# Substitutions in a minibinder against an MmcQ/YjbR family protein

The target was an MmcQ/YjbR family DNA-binding protein from Actinomycetota.

Target sequence: MTGDEVFDTIAHEMTALDGVSRNHRGSLIVSGSSSGAVRAMTSGGQVVVKLDPMRTAALVDAGVGTHYKGQKNAWLQLPADLDFDHVRGLILEALTA

Starting minibinder sequence: MSKEEIRKAVRELVKEELGNNPDAEEIAEAIFNAMEGRVKSKKQLKEALKEARKALKEYKENGGPDVIISEAVEFLEEFFKKIEEQQ

This is the structural model for those sequences.
Amino acid sequence: MTGDEVFDTIAHEMTALDGVSRNHRGSLIVSGSSSGAVRAMTSGGQVVVKLDPMRTAALVDAGVGTHYKGQKNAWLQLPADLDFDHVRGLILEALTA
Amino acid sequence: MSKEEIRKAVRELVKEELGNNPDAEEIAEAIFNAMEGRVKSKKQLKEALKEARKALKEYKENGGPDVIISEAVEFLEEFFKKIEEQQ
């Protein structure tokens, strides 16, 4: 499965969670008190998740993913071959943080 | 303050920082929606715009509209949480 296909499968499931929906680009957003906050998306065929910046840095250091656009911030880019359940767990973490 | 005054200020901010970004209207609307109902004065509007500007400056080069919006909304949420807890 491609990164876009993996994401679409997981995102369909995640919209069952309260306050979770998809914007017009297909990205996963949480609503609550903050309107339109994207927590997970795809870019260039790869899944990208927004985590706590320290968590993202730790995952990059562990070789799980890379800094999105090479920037040391919250956004973690996942490799296309990362295990499905691992991707799913990271997306869920992004949605519930 | 009227919705139109806030919306105009937000549009000007986004234009100043992002120029002719094709997603500027969507970004501005997201920032406006994050402020609406929470800005109680011109002073608070200026402060909120300052926080949004920080996010725009930091993220305008490293992602599409989803990244920019997400960060701007988060900066604003942290700002409003702080001032609302003090009241």
């Amino acid at each position: 499965m491609t990164g876009d296909e993996v994401f679409d499968t997981i995102a369909h499931e995640m919209t069952a969670l309260d306050g979770v929906s998809r914007n017009h680009r297909g990205s996963l957003i949480v609503s609550g008190s903050s309107s339109g906050a994207v927590r997970a998306m795809t870019s260039g065929g790869q899944v990208v998740v927004k985590l706590d910046p320290m968590r993202t840095a730790a995952l990059v250091d562990a070789g799980v993913g890379t800094h999105y656009k090479g920037q040391k911030n919250a956004w973690l880019q996942l490799p296309a071959d990362l295990d499905f359940d691992h991707v799913r767990g990271l997306i869920l973490e992004a949605l519930t943080a | 303050m009227s919705k139109e005054e806030i919306r105009k200020a937000v549009r000007e901010l986004v234009k100043e920082e992002l120029g002719n970004n094709p997603d500027a209207e969507e970004i501005a609307e997201a920032i406006f929606n994050a402020m609406e109902g929470r800005v109680k004065s011109k002073k608070q509007l200026k402060e909120a715009l300052k926080e949004a500007r920080k996010a725009l400056k930091e993220y305008k080069e490293n992602g599409g509209p989803d990244v920019i919006i997400s960060e701007a909304v988060e900066f604003l949420e942290e700002f409003f949480k702080k001032i609302e807890e003090q009241q």

All structures and effects described here were computed, and none was measured experimentally.

## Round 1

The predicted effect of the binder substitutions N62Q/S70I was much weaker binding than in the starting design. S70, on helix 4, had hydrogen-bonded to target K50 and the backbone of target V38. Isoleucine is bulkier and lacks the hydroxyl, which may explain why the variant could not be placed reliably.

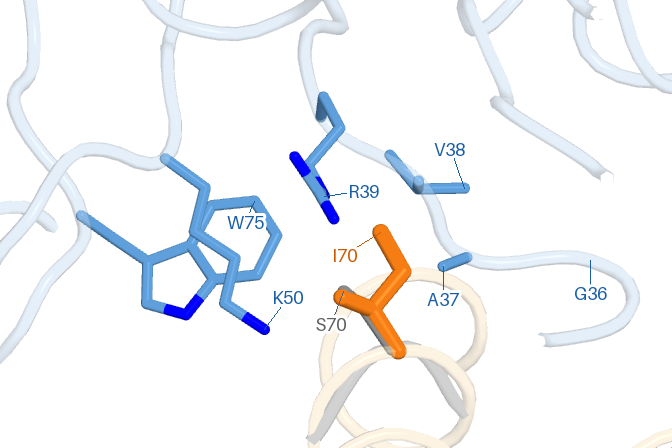
S70I overlaid on the earlier pose near target V38, K50 and W75, with the old side chain gray, the new orange and target residues blue. Here and below, any dashes link polar atoms that lie close in one sampled model; only those that persist from model to model count as bonds in the text.

## Round 2

If K54E/Y59E were made, binding would be expected to suffer greatly. On helix 3, position 54 made no lasting target contact, and Y59 only grazed target N73 and W75. E59 still brushed N73, while binder E77 lost its hydrogen bond to target S33. These small changes hardly explained the decline.

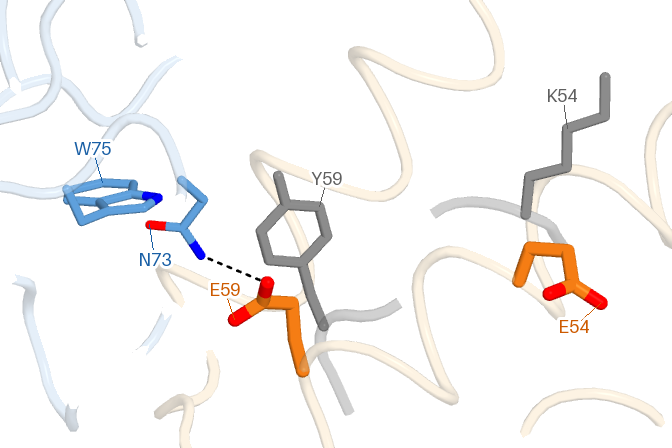
K54E/Y59E with target N73 and W75.

## Round 3

E26L/V67I produced far weaker predicted binding. E26, on helix 2, had formed a salt bridge with target R25 and a hydrogen bond to target H24, neither possible for a leucine side chain. V67 had rested against target M41 and W75. No dependable model of the new contacts emerged.

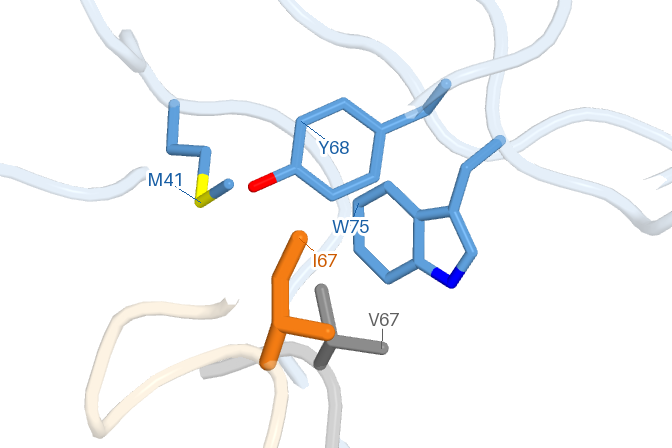
V67I beside target M41, Y68 and W75.

## Round 4

The computed effect of P65Q/E77H was a severe weakening of binding. P65 had lain against target R25, and E77 had hydrogen-bonded to target S33 and S34. Disturbing these separate parts of helix 4 together may explain why the variant's position was uncertain.

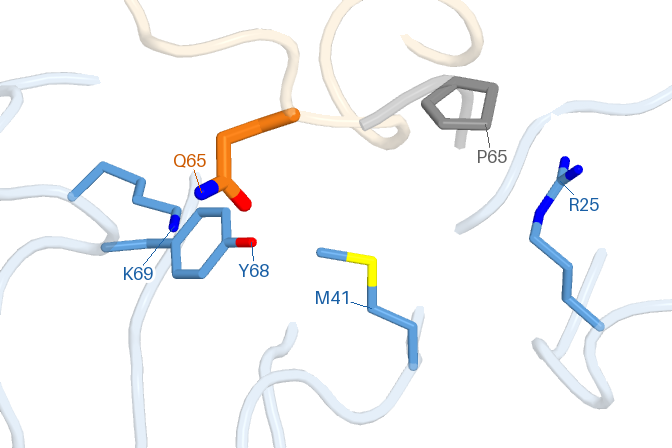
P65Q overlaid on the earlier pose, near target R25, M41 and Y68.

## Round 5

With E26R/E77T, binding was predicted to be badly compromised. Arginine replaced the acidic partner of target R25 with a like charge, and threonine probably could not reach the target serines as E77 had. Both explanations remained tentative because the complex could not be modelled convincingly.

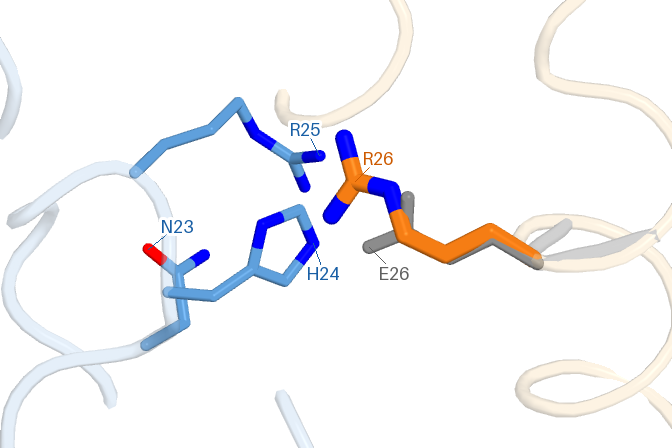
E26R overlaid on the earlier pose, near target N23, H24 and R25.

## Round 6

Y59A/E71V gave much weaker modelled binding. E71, on helix 4, had formed a salt bridge with target K50 and a hydrogen bond to target W75. Valine could make neither and merely skimmed W75, while A59 lost the tyrosine's marginal contacts.

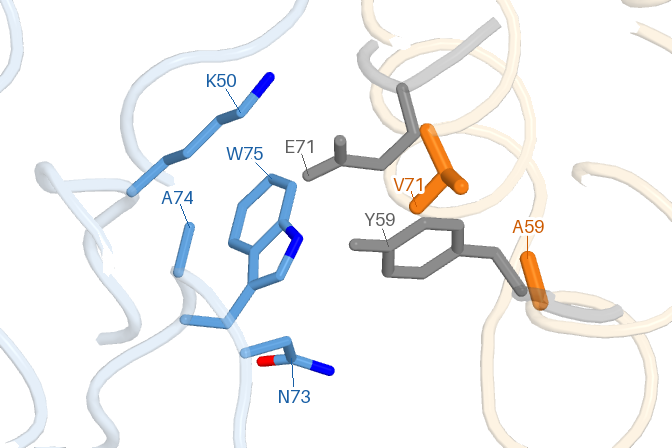
Y59A/E71V with target K50, N73 and W75.

## Round 7

The expected effect of N62K/E71L was weaker binding. Binder loop residue 62 shifted from target Q71 to K69, and binder E58 and Y59 gained packing on that target loop. This apparently did not offset the losses: L71 made no stable contact, and S70 no longer bonded to the target V38 backbone.

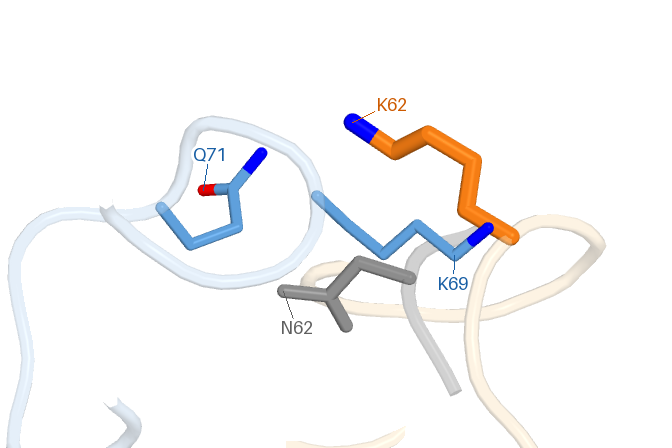
N62K near target K69 and Q71, with the old binder overlaid on the new pose.

## Round 8

If N62K/E74D were made, binding would be expected to improve. K62 lay against target Q71 as asparagine had, and the shorter D74 preserved the salt bridge to target K50. Binder V73 gained packing on target S35, although contacts with target M41 and S33 lapsed. The contacts did not clearly explain the gain, and neither substitution was tested alone. Both were carried forward in the best design so far.

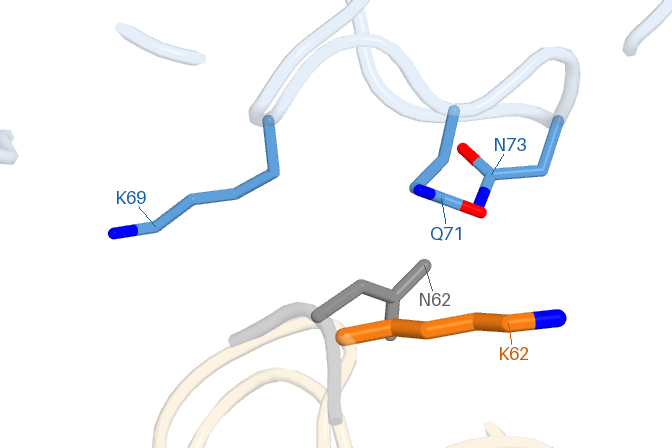
N62K with target K69, Q71 and N73.

## Round 9

F32Y/Q86E left predicted binding essentially unaltered relative to the best design so far. Neither position engaged the target steadily before or after, which fitted the result, although binder V73 lost its packing on target S35. The pair was not retained.

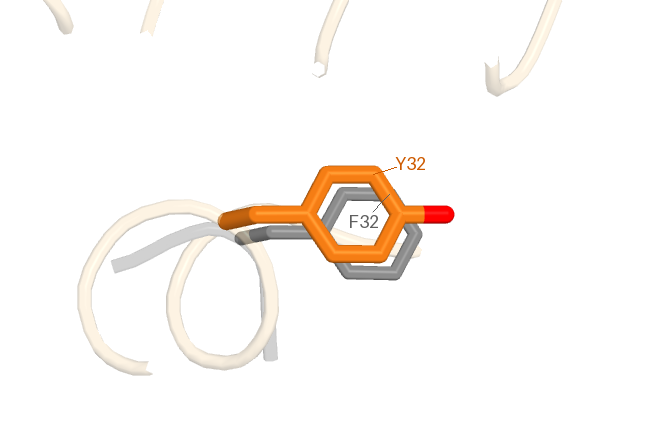
F32Y, with no target residue close enough to draw.

## Round 10

The modelled effect of R38K/E71A was weaker binding. Alanine removed the bonds from E71 to target K50 and W75, and binder S70 lost its hydrogen bond to the target V38 backbone. R38 had only brushed target S33 and S34, so losing the glutamate seemed the likelier cause.

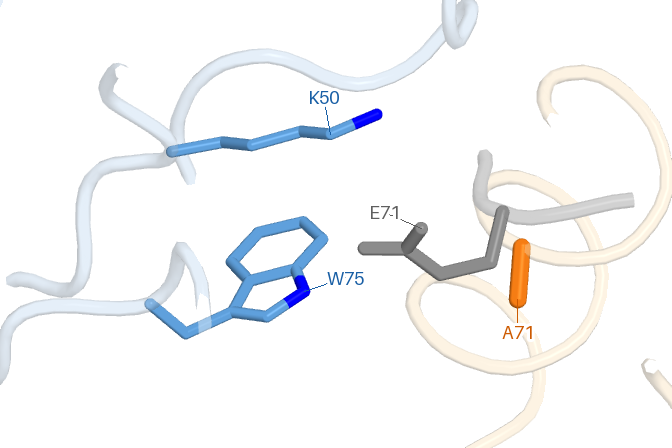
E71A with target K50 and W75.

## Round 11

With N33S/E71Y, binding was predicted to be severely impaired. Y71 packed against target N73 and W75 and hydrogen-bonded to W75 and the A74 backbone, while S33 lost a faint contact with target S34. The tyrosine's added contacts apparently could not replace the salt bridge to target K50.

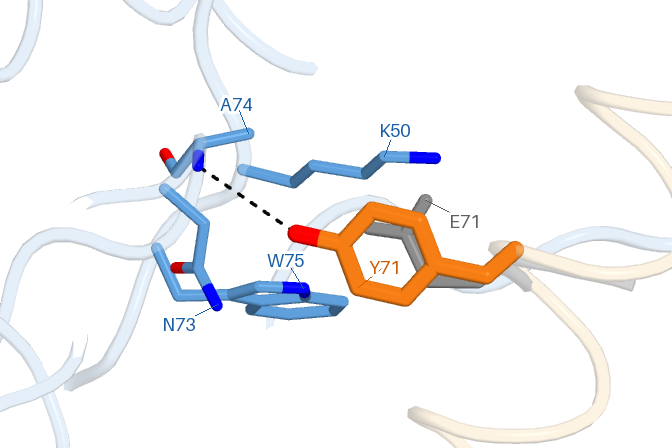
E71Y among target K50, N73, A74 and W75.

## Round 12

E26Q/V67I produced much weaker computed binding. Q26 reduced the salt bridge with target R25 to a hydrogen bond, whereas I67 extended its packing from target W75 to M41 and Y68. New bonds to target R39 and Q71 also appeared elsewhere. Either the lost charge or the added bulk may have outweighed these gains.

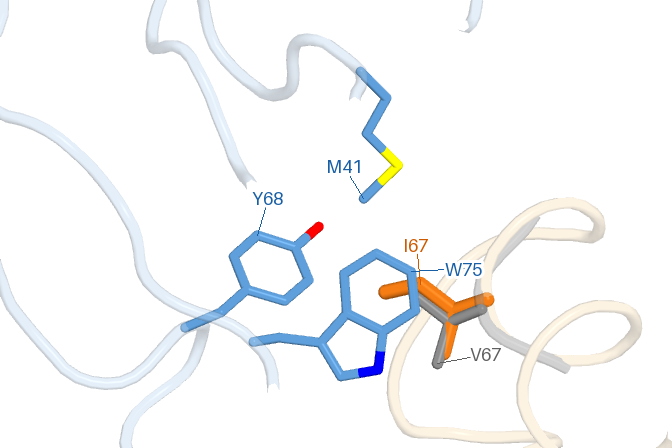
V67I with target M41, Y68 and W75.

## Round 13

The predicted effect of Y59T/E71I was a large loss of binding strength. Neither new residue held a target contact, and binder S70 again lost its bond to the target V38 backbone. Broader packing by binder V67 seemed poor compensation for depriving target K50 of the glutamate.

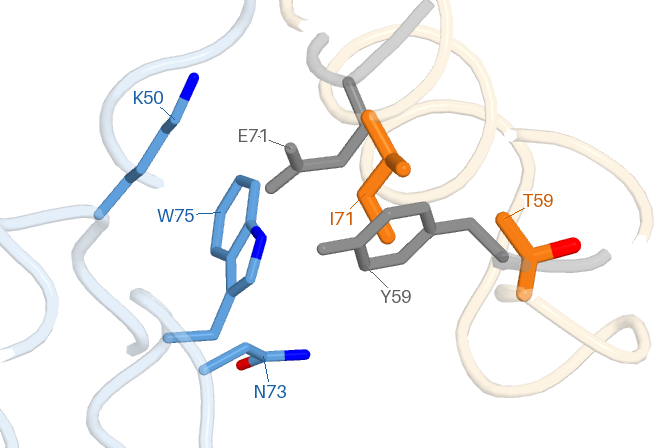
Y59T/E71I with target K50, N73 and W75.

## Round 14

If A34S/P65W were made, binding would be expected to weaken sharply. S34 in the binder gained a hydrogen bond to target S35, but W65 scarcely reached target R25, against which proline had packed. The compact, rigid proline may have suited this early part of helix 4 better.

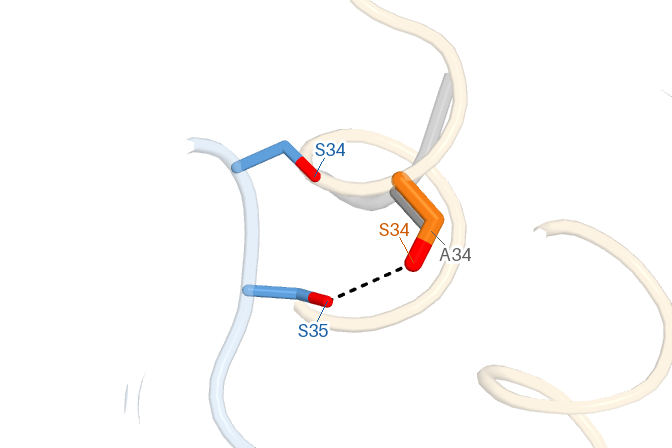
Binder A34S beside target S34 and S35.

## Round 15

D66E/D74E gave far weaker predicted binding. E66 kept the hydrogen bond to target S27 but lost that to N23 and the salt bridge to R25. E74, the starting residue restored, paired with target R39 and K50. Since both charges were conserved, side-chain length probably mattered, particularly at position 66.

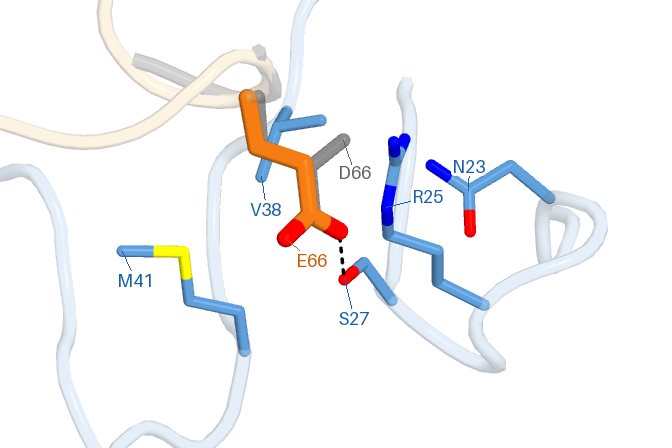
D66E among target N23, R25, S27, V38 and M41.

## Round 16

The computed effect of E71D/D74W was much weaker binding. D71 retained the bonds to target K50 and W75, but W74 only grazed K50, and binder K62 left target Q71. The missing salt bridge at position 74 was a plausible cause, though shortening residue 71 may have contributed.

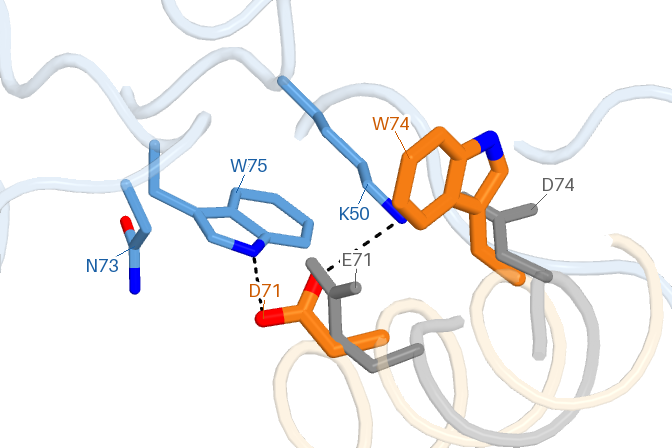
E71D/D74W with target K50, N73 and W75.

## Round 17

With Y59H/S70L, binding was predicted to be heavily compromised. Y59 had barely met target N73, whereas S70 had bonded to target V38 and K50 while nestling against W75. As in round 1, no reliable arrangement emerged, suggesting that this site accommodated larger nonpolar residues poorly.

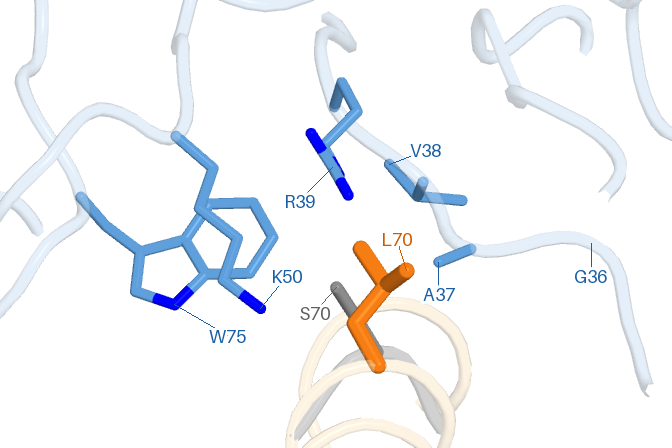
S70L overlaid on the earlier pose, near target V38, K50 and W75.

## Round 18

A34Q/D66T produced far weaker modelled binding. A34 had been peripheral, but D66 had bonded to target N23, R25 and S27. Neutral threonine could not supply the salt bridge to R25, which may be why the variant found no well-defined placement.

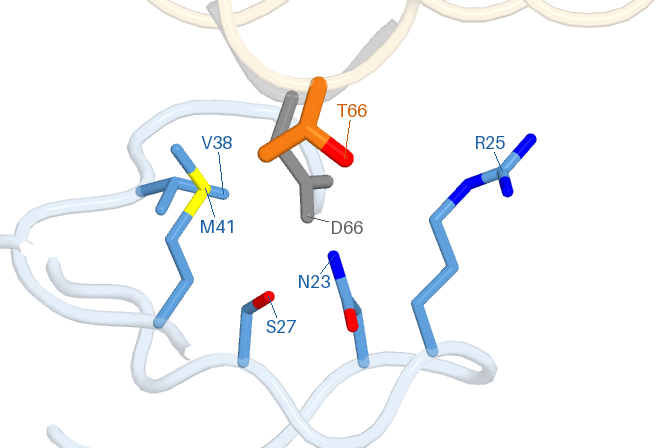
D66T with target N23, R25, S27 and V38.

## Round 19

The predicted effect of N33D/V73L was stronger binding. L73 packed against target A37, in a strand, where valine had met target loop residue S35. D33 merely exchanged a glancing contact with target S34 for one with S35. Leucine's longer reach to a nonpolar partner may have helped, but its contribution was not isolated. Both substitutions were kept.

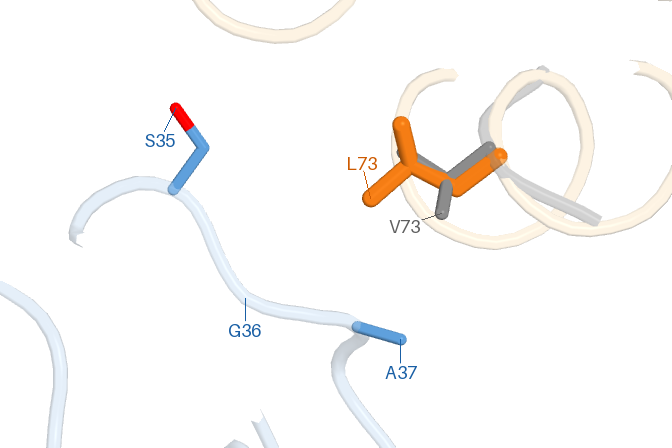
V73L beside target S35, G36 and A37.

## What the target wants from a binder

The best design overall carried N33D/N62K/V73L/E74D: MSKEEIRKAVRELVKEELGNNPDAEEIAEAIFDAMEGRVKSKKQLKEALKEARKALKEYKEKGGPDVIISEALDFLEEFFKKIEEQQ

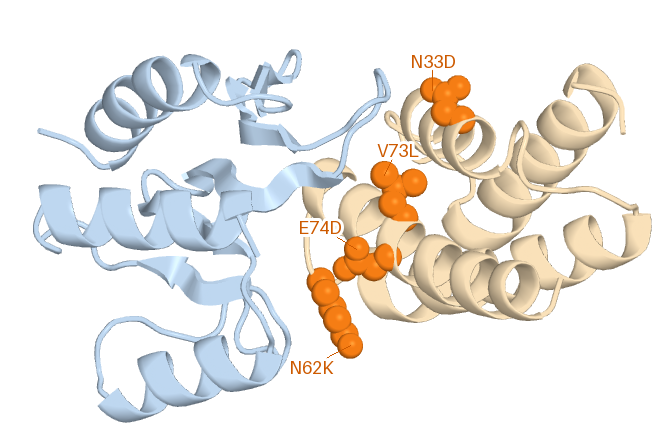
The final complex, with the target pale blue, the binder pale orange and side chains differing from the start as orange spheres.

The predictions favored an interface carried by binder helix 4, with acidic side chains facing the target's basic ones. Target R25 was best served by binder E26 and D66, the aspartate also bonding to target N23 and S27. Target K50 was best served by binder E71 and an acid at position 74, aspartate in the best design. Between these groups, position 70 favored a small serine able to bond to the target backbone.

Around this polar core, the preferred binder packing residues were P65 against target R25, V67 against target M41 and W75, L73 against target A37, and K62 against target Q71.

The predictions argued against neutralizing the interface acids, lengthening D66, or enlarging P65, V67 or S70, even where new contacts appeared. Because substitutions always came in pairs, these preferences for individual positions remained inferences.